# Fitting a nanobody to a greasy patch ringed with charge

An exposed phenylalanine surrounded by charged side chains poses a double problem. A binder has to shield the aromatic ring from water while leaving the nearby charges either solvated or paired. That is the situation on the helical face of our target, a DUF3240 domain-containing protein from Bacteroidota. Every structure and binding outcome here is computed, and none has been measured.

Target sequence: MKLLMITAIEAFEKDIKFLLKKCTITHFSYTDVKGYRDLSNKSVGENWFASDMNESQSIIFFAFVPKEKSDKLFNSVKKFNDEQRTSSKVHIVLMNLEKAN

Starting nanobody: EVQLVESGGGLVQPGGSLRLSCAASGFTFSSYTMGWFRQAPGQEREFVAAISSTGRLTDYSDSAEGRFTISRDNAKNTVYLQMNSLKPEDTGVYFCAREAEDSTILEFDVWGQGTQVTVSS

Structure prediction before any mutation:
Amino acid sequence: MKLLMITAIEAFEKDIKFLLKKCTITHFSYTDVKGYRDLSNKSVGENWFASDMNESQSIIFFAFVPKEKSDKLFNSVKKFNDEQRTSSKVHIVLMNLEKAN
Amino acid sequence: EVQLVESGGGLVQPGGSLRLSCAASGFTFSSYTMGWFRQAPGQEREFVAAISSTGRLTDYSDSAEGRFTISRDNAKNTVYLQMNSLKPEDTGVYFCAREAEDSTILEFDVWGQGTQVTVSS
């Protein structure tokens, strides 16, 4: 068992749910989050309007998954990211568990 | 009334192509994953392809991958299946399907009447 964490912009919520279901990951939790980035190096012109907001609307998914399901999901996320024409990517992390109940 | 109406089936020679269409009505089409299934006589209905509500993601059965392409036009409430390099084993009734609400797996609960595809050697 591994801990899976997925982060992305909020617009990708339904796409991530599709990927999880495709990979038969049937138990997951998710929550809306705000993403933060320091934009202090941006030009004054680019930051003049609401675009100087350092926060983005994002989403995080969590699931405990067997290793074999995670490999399928990693391949699917890579394919999704390669096919997107935007700079926004789905980020996926797999973590070993030291202890769980 | 929720409806899915398939069209575009027919008789085709091996190696040929067909494009199936499925017109959807009675629900918010752009909110649902859509799929194509097929059933040969005496066989269970089998998965062919699915496309996410946004159209950004697809899934294919092993037999369909590389030969079939699922697509959707959310402005026309229509999902398509382009079938190339058809084989006799692709013969069957092809059903359009809509994703079930609140499912934890990819499953479908609304079905069309089906369209017959026959690949004759």
């Amino acid at each position: 068992m591994k801990l899976l964490m997925i982060t992305a912009i909020e617009a990708f919520e339904k796409d991530i749910k599709f990927l999880l279901k495709k990979c038969t990951i049937t138990h997951f939790s998710y929550t809306d989050v705000k993403g933060y980035r320091d934009l202090s190096n941006k030009s004054v012109g680019e930051n003049w309007f609401a675009s100087d907001m350092n926060e983005s609307q994002s989403i995080i998914f969590f699931a405990f998954v067997p290793k074999e399901k995670s490999d399928k999901l990693f391949n699917s996320v890579k394919k999704f990211n390669d096919e997107q024409r935007t700079s926004s990517k789905v980020h996926i992390v797999l973590m070993n568990l030291e202890k769980a109940n | 009334e929720v409806q899915l109406v398939e069209s575009g089936g027919g008789l085709v020679q091996p190696g040929g192509s067909l494009r199936l269409s499925c017109a959807a009505s009675g629900f918010t089409f752009s909110s649902y994953t859509m799929g194509w299934f097929r059933q040969a006589p005496g066989q269970e209905r089998e998965f062919v392809a699915a496309i996410s509500s946004t159209g950004r993601l697809t899934d294919y059965s092993d037999s369909a991958e590389g030969r079939f392409t699922i697509s959707r036009d959310n402005a026309k409430n229509t999902v398509y299946l382009q079938m190339n390099s058809l084989k006799p084993e692709d013969t069957g009734v092809y059903f359009c399907a809509r994703e079930a609400e609140d499912s934890t797996i990819l499953e479908f609960d609304v079905w069309g009447q089906g369209t017959q595809v026959t690949v004759s050697s």

Residues are numbered sequentially along each chain, without an antibody numbering scheme. In the starting model, the binder's T33, A50, S52 and L57 gather around the target's F18. The binder's R56, D59 and E99 form salt bridges with the target's D15, K22 and K21, respectively. Each round modifies the running best, initially this nanobody, and is compared with it.

## Round 1: S103I

If S103I is introduced, the predicted verdict is weaker binding. S103, in the binder's CDR3, makes a backbone hydrogen bond with target K21, and the variant cannot be placed confidently on the target. A bulky, branched isoleucine may disturb the loop shape that supports this bond. Serine stays.

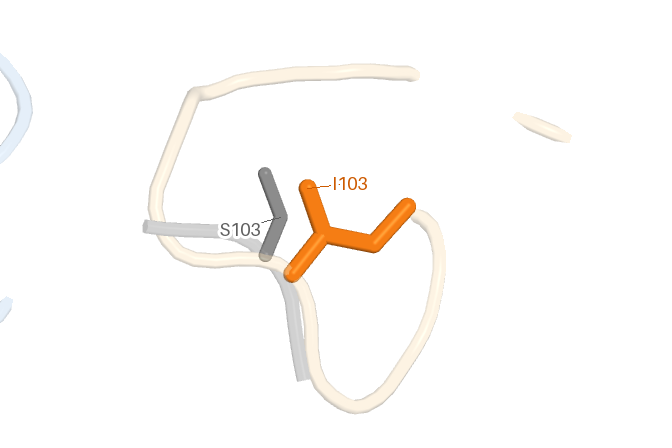
S103I has no target residue near enough to draw; in these close-ups, old side chains are gray, new ones orange and target residues blue. Here and below, any dashes link polar atoms that lie close in one sampled model; the description keeps to bonds found in a majority of the models.

## Round 2: L57I

Set against the running best, the L57I variant is predicted to bind about equally well. Both isomers rest against target D15, F18, L19 and F80 from this CDR2 position, and binder T54 gains a contact with D15. Rearranging the same nonpolar volume seems to matter little, so leucine remains.

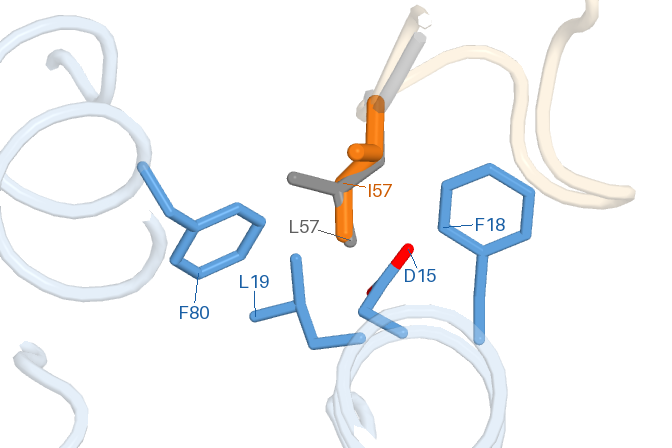
L57I is shown with target D15, F18, L19 and F80.

## Round 3: E107L

The prediction for E107L reads as probably neutral. This CDR3 glutamate has no consistent contact with the target, so there may be little to lose with its charge. The variant's placement is too uncertain to say what leucine does, and it is not carried forward.

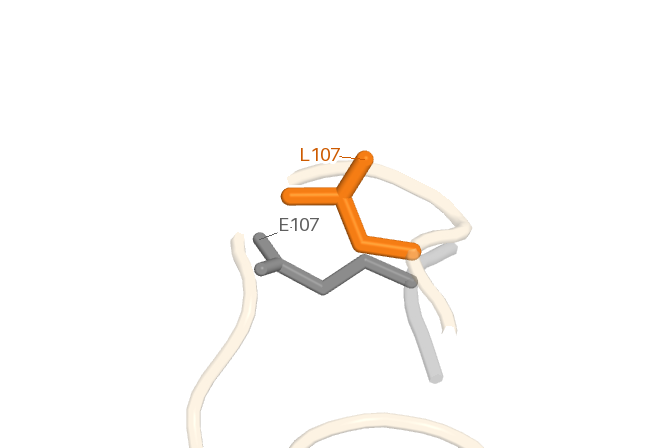
E107L is shown with no target residue in drawing range.

## Round 4: L57V

Here the modeled change is L57V, and it appears to enhance binding. Valine is one carbon smaller yet still reaches target D15, F18, L19 and F80. Binder S52 gains a hydrogen bond to D15 and binder T54 settles against the same aspartate, while binder T104 loses contact with target T26. The shorter side chain plausibly lets CDR2 sit closer to the helix. This becomes the running best.

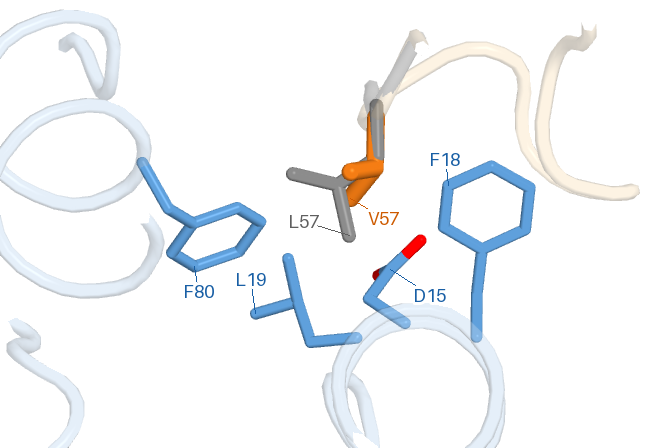
L57V appears beside target D15, F18, L19 and F80.

## Round 5: A50T

Carrying A50T, the modeled complex appears less stable than the running best. The methyl group of A50, in CDR2, lies against target F18. Threonine adds bulk and a hydroxyl where there may be room for neither, although the variant yields no reliable binding geometry to confirm that. Alanine is kept.

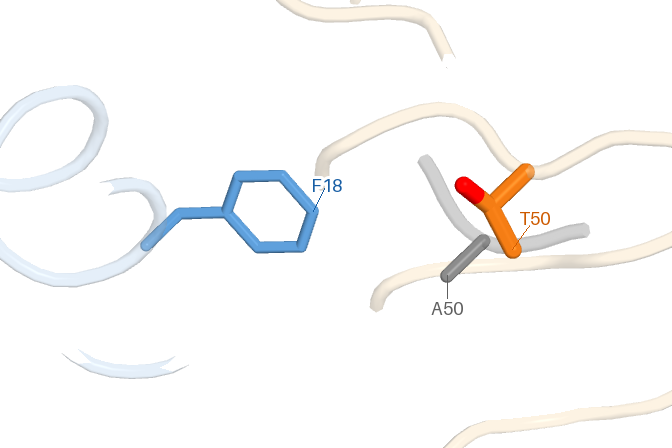
A50T is shown next to target F18.

## Round 6: V57L and I105P

If V57L and I105P are introduced together, binding is expected to suffer. Binder V57 sits in the patch around target F18, and I105 in CDR3 leans on target T26. Neither replacement can be located with confidence. Restoring leucine undoes round 4, and proline may also constrain CDR3, but its share of the loss is unknown. Both are dropped.

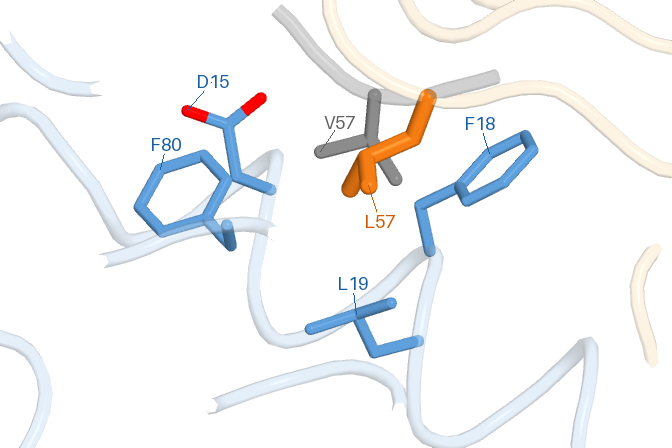
V57L is drawn with target D15, F18, L19 and F80.

## Round 7: T54S

Compared with the running best, the T54S variant is judged equivalent in predicted binding. Serine keeps this CDR2 position's hydrogen bond to target D15 but gives up threonine's packing against it. Elsewhere, binder S31 gains a backbone hydrogen bond with target K14. The hydroxyl seems to be the useful part, with the methyl optional. The running best is unchanged.

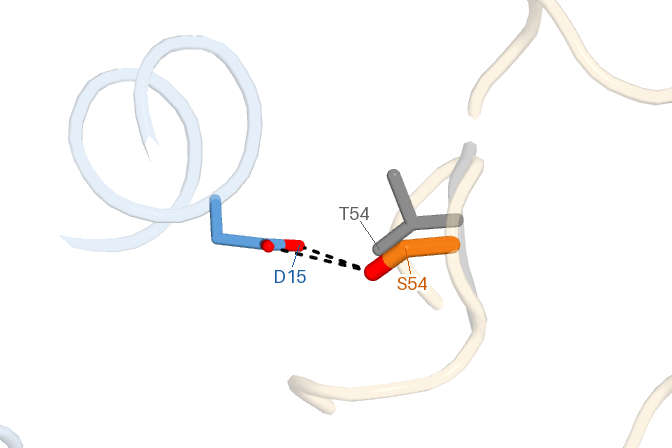
T54S is shown beside target D15.

## Round 8: L106R

L106R is computed to be a probable improvement in binding. The CDR3 leucine lies against target F18, whereas arginine only grazes target F18, K21 and K22. The contacts do not explain the gain, particularly as it brings a positive charge near two lysines. R106 joins V57 in the running best.

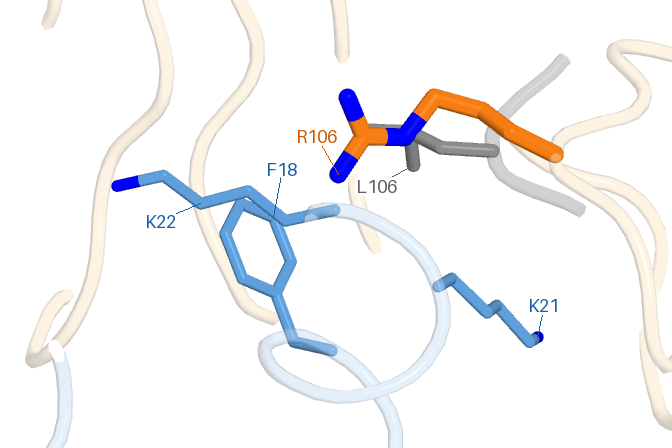
L106R appears with target F18, K21 and K22.

## Round 9: E99D

With E99D modeled, binding appears essentially unaffected. The shorter acid in CDR3 still forms the salt bridge to target K21. Binder E101 gains a salt bridge with target K14, while binder T58 loses its backbone hydrogen bond with target K22. Side-chain length seems negotiable when the charge is preserved. The running best retains glutamate.

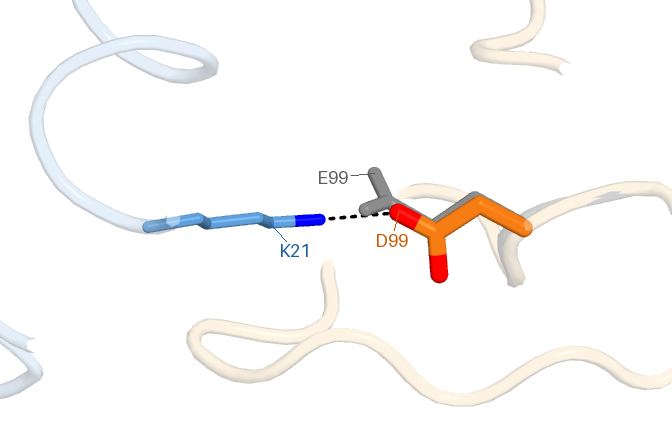
E99D is shown with target K21.

## Round 10: A50W

Carrying A50W, the complex is predicted to be far less stable than the running best. Tryptophan puts a large double ring where a single methyl meets target F18, and no dependable bound arrangement emerges. Together with A50T, this suggests a tight space that penalizes added bulk. Alanine stays.

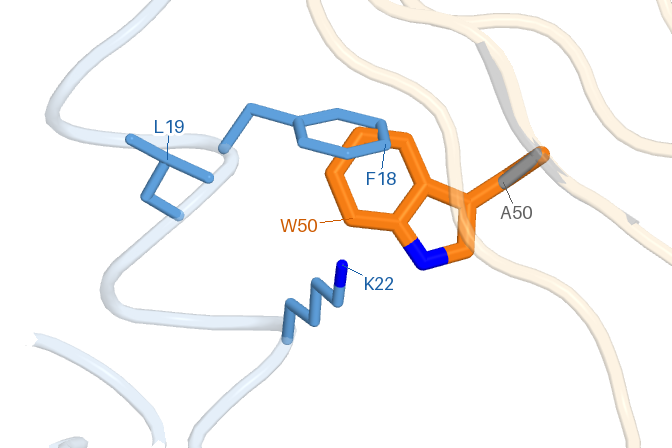
A50W is overlaid on the earlier design's pose, with target F18, L19 and K22.

## Round 11: T58I and T104A

If T58I and T104A are both made, the forecast is poorer binding. In CDR2, T58 has a backbone hydrogen bond with target K22, while isoleucine merely brushes target F18 and K22. In CDR3, position 104 only skims target K21 and T26 as either residue. The lost bond is a plausible cause, but neither substitution is tested alone. Both threonines remain.

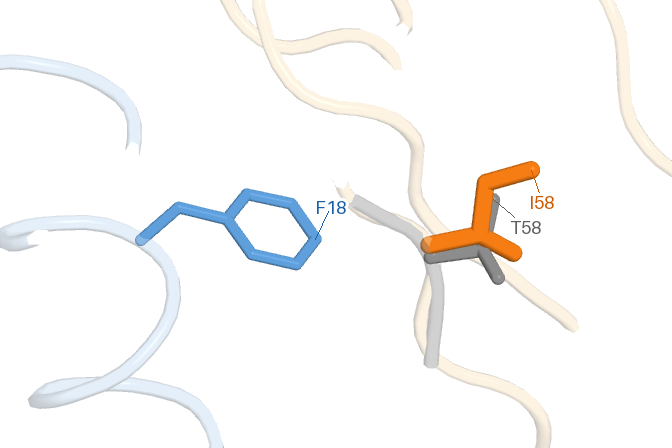
T58I is drawn near target F18.

## Round 12: T54S and V57A

Weighed against the running best, the variant with T54S and V57A is predicted to bind better. Binder A57 keeps the nonpolar contacts with target F18, L19 and F80 but withdraws from target D15, to which binder S54 still hydrogen-bonds. The binder's framework residue E65 also gains a salt bridge with target K79.

T54S alone is neutral in round 7, which points toward the alanine, though that test lacks R106 and the two changes could cooperate. Both enter the running best.

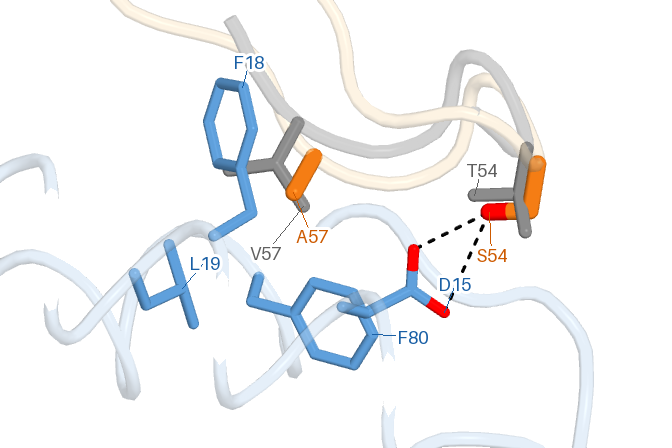
V57A and T54S are shown with target D15, F18, L19 and F80.

## Round 13: A57L

The substitution modeled next is A57L, and it appears to impair binding severely. Leucine adds target D15 to alanine's contacts, and binder R106 comes to rest against target K21. However, binder S52 and S54 both lose their hydrogen bonds to D15, and binder R56 loses its packing there. Leucine seems to crowd the polar partners away from the aspartate, a poor exchange for extra nonpolar contact. A57 is kept.

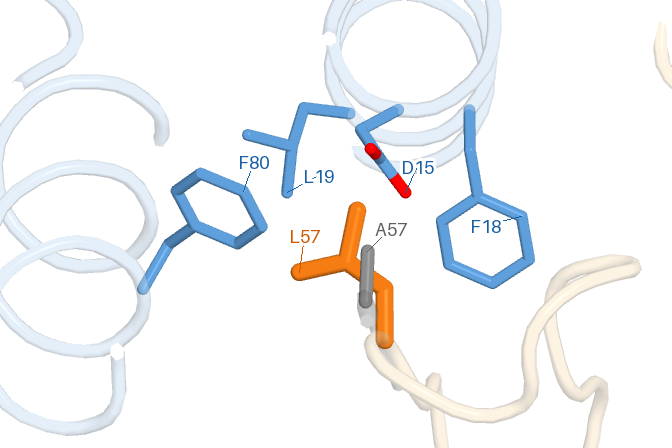
A57L appears among target D15, F18, L19 and F80.

## Round 14: I51K and R106I

With I51K and R106I, the computed complex looks far less stable than the running best. CDR2 position 51 hardly meets target F18 before or after. Binder I106 lies against target K21 and K22, and binder D59 regains a salt bridge with K22.

These contacts do not account for the loss. Position 51 usually faces into a nanobody's core, where lysine would be costly, and the arginine favored in round 8 is also gone. Either could contribute, and neither substitution is kept.

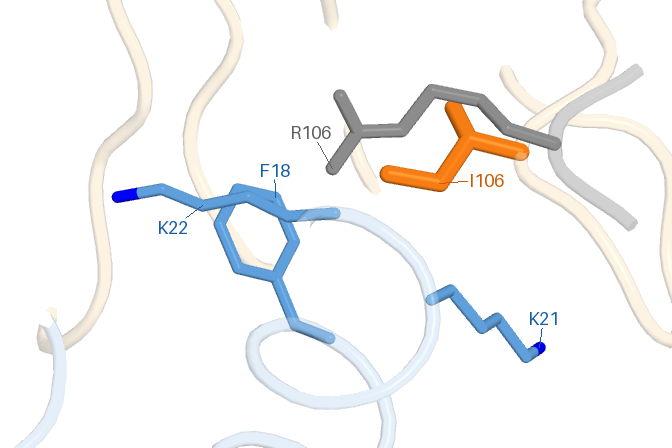
R106I is shown with target F18, K21 and K22.

## Round 15: E99L

If E99L is introduced, predicted binding falls sharply. Leucine cannot replace the salt bridge between this CDR3 glutamate and target K21, and the variant finds no convincing position on the target. Since aspartate is tolerated here, the negative charge is probably what counts. E99 stays.

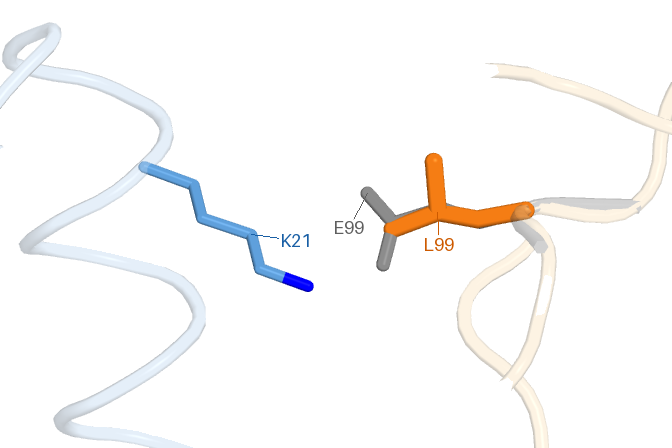
E99L is superimposed on the earlier design's pose, beside target K21.

## Round 16: D59K

Against the running best, the D59K variant's predicted binding is judged far worse. D59, in CDR2, nestles against target F18 and K22. Lysine would bring a longer, positive side chain up to K22, so repulsion or crowding is likely, although the variant's binding geometry is unresolved. Aspartate is retained.

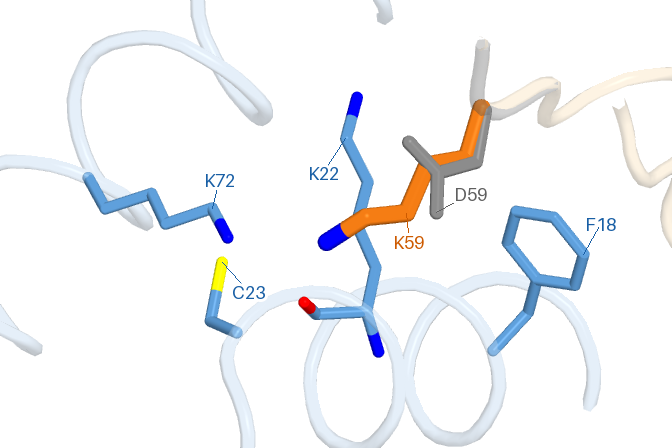
D59K is laid over the earlier design's pose, with target F18, K22, C23 and K72.

## Round 17: R56A and A57L

The prediction for R56A with A57L is probably a worse binder. In CDR2, R56 hydrogen-bonds to the backbone of target A11, pairs with target D15 and lies along target F12 and F80. Alanine manages only a glancing contact with target E83. Binder L57 again reaches D15, binder S52 and S54 lose their hydrogen bonds to it, and binder E65 loses its bridge to target K79.

A57L alone is predicted to cause a larger loss, so this pair cannot show that removing the arginine is harmful. Neither substitution is adopted.

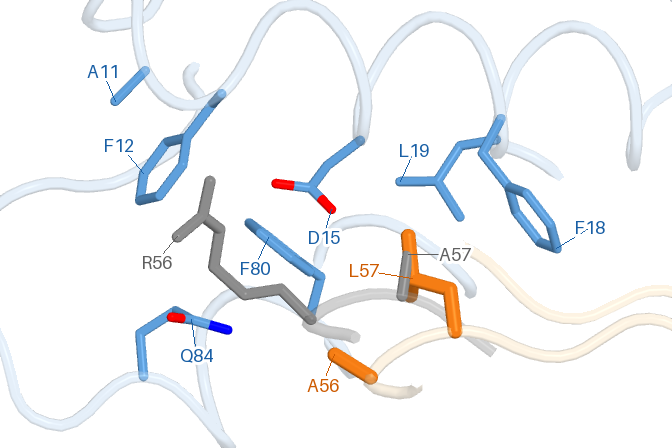
A57L and R56A are drawn with target A11, F12, D15, F18, L19, F80 and Q84.

## The best design in the series

The top-ranked variant comes from round 12 and differs from the start by T54S, L57A and L106R. It is predicted to bind far better than the starting nanobody, with moderate confidence in the modeled interface.

Final sequence: EVQLVESGGGLVQPGGSLRLSCAASGFTFSSYTMGWFRQAPGQEREFVAAISSSGRATDYSDSAEGRFTISRDNAKNTVYLQMNSLKPEDTGVYFCAREAEDSTIREFDVWGQGTQVTVSS

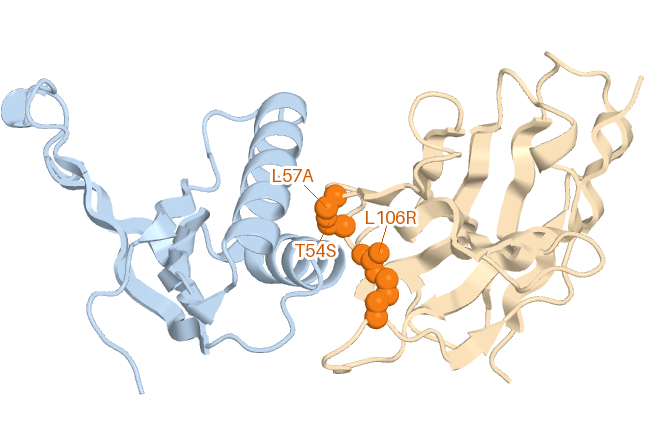
The whole final complex shows the target in pale blue and the binder in pale orange, with side chains that differ from the start as orange spheres.

## What this target wants

The predictions favor small side chains at the hydrophobic center. Binder T33, A50, S52 and A57 surround target F18, with A57 also meeting target L19 and F80. Alanine is the best residue tried at both 50 and 57, and added bulk at either is worth avoiding.

Around that center, the models favor a partner for each charge. Target D15 takes hydrogen bonds from binder S52 and a hydroxyl at 54, plus a salt bridge from R56, whose individual value is untested. Target K21 calls for either acid at binder position 99, and target K22 suits binder D59 and the backbone bond from T58. Binder S103 and E65 add links to target K21 and K79. Arginine is preferred to leucine at binder position 106, for unclear reasons.

The predictions argue against a nonpolar residue at binder position 99, a positive one at 59 and a bulky, branched one at 103. Above all, they favor covering the target's aromatic ring without displacing the polar contacts beside it.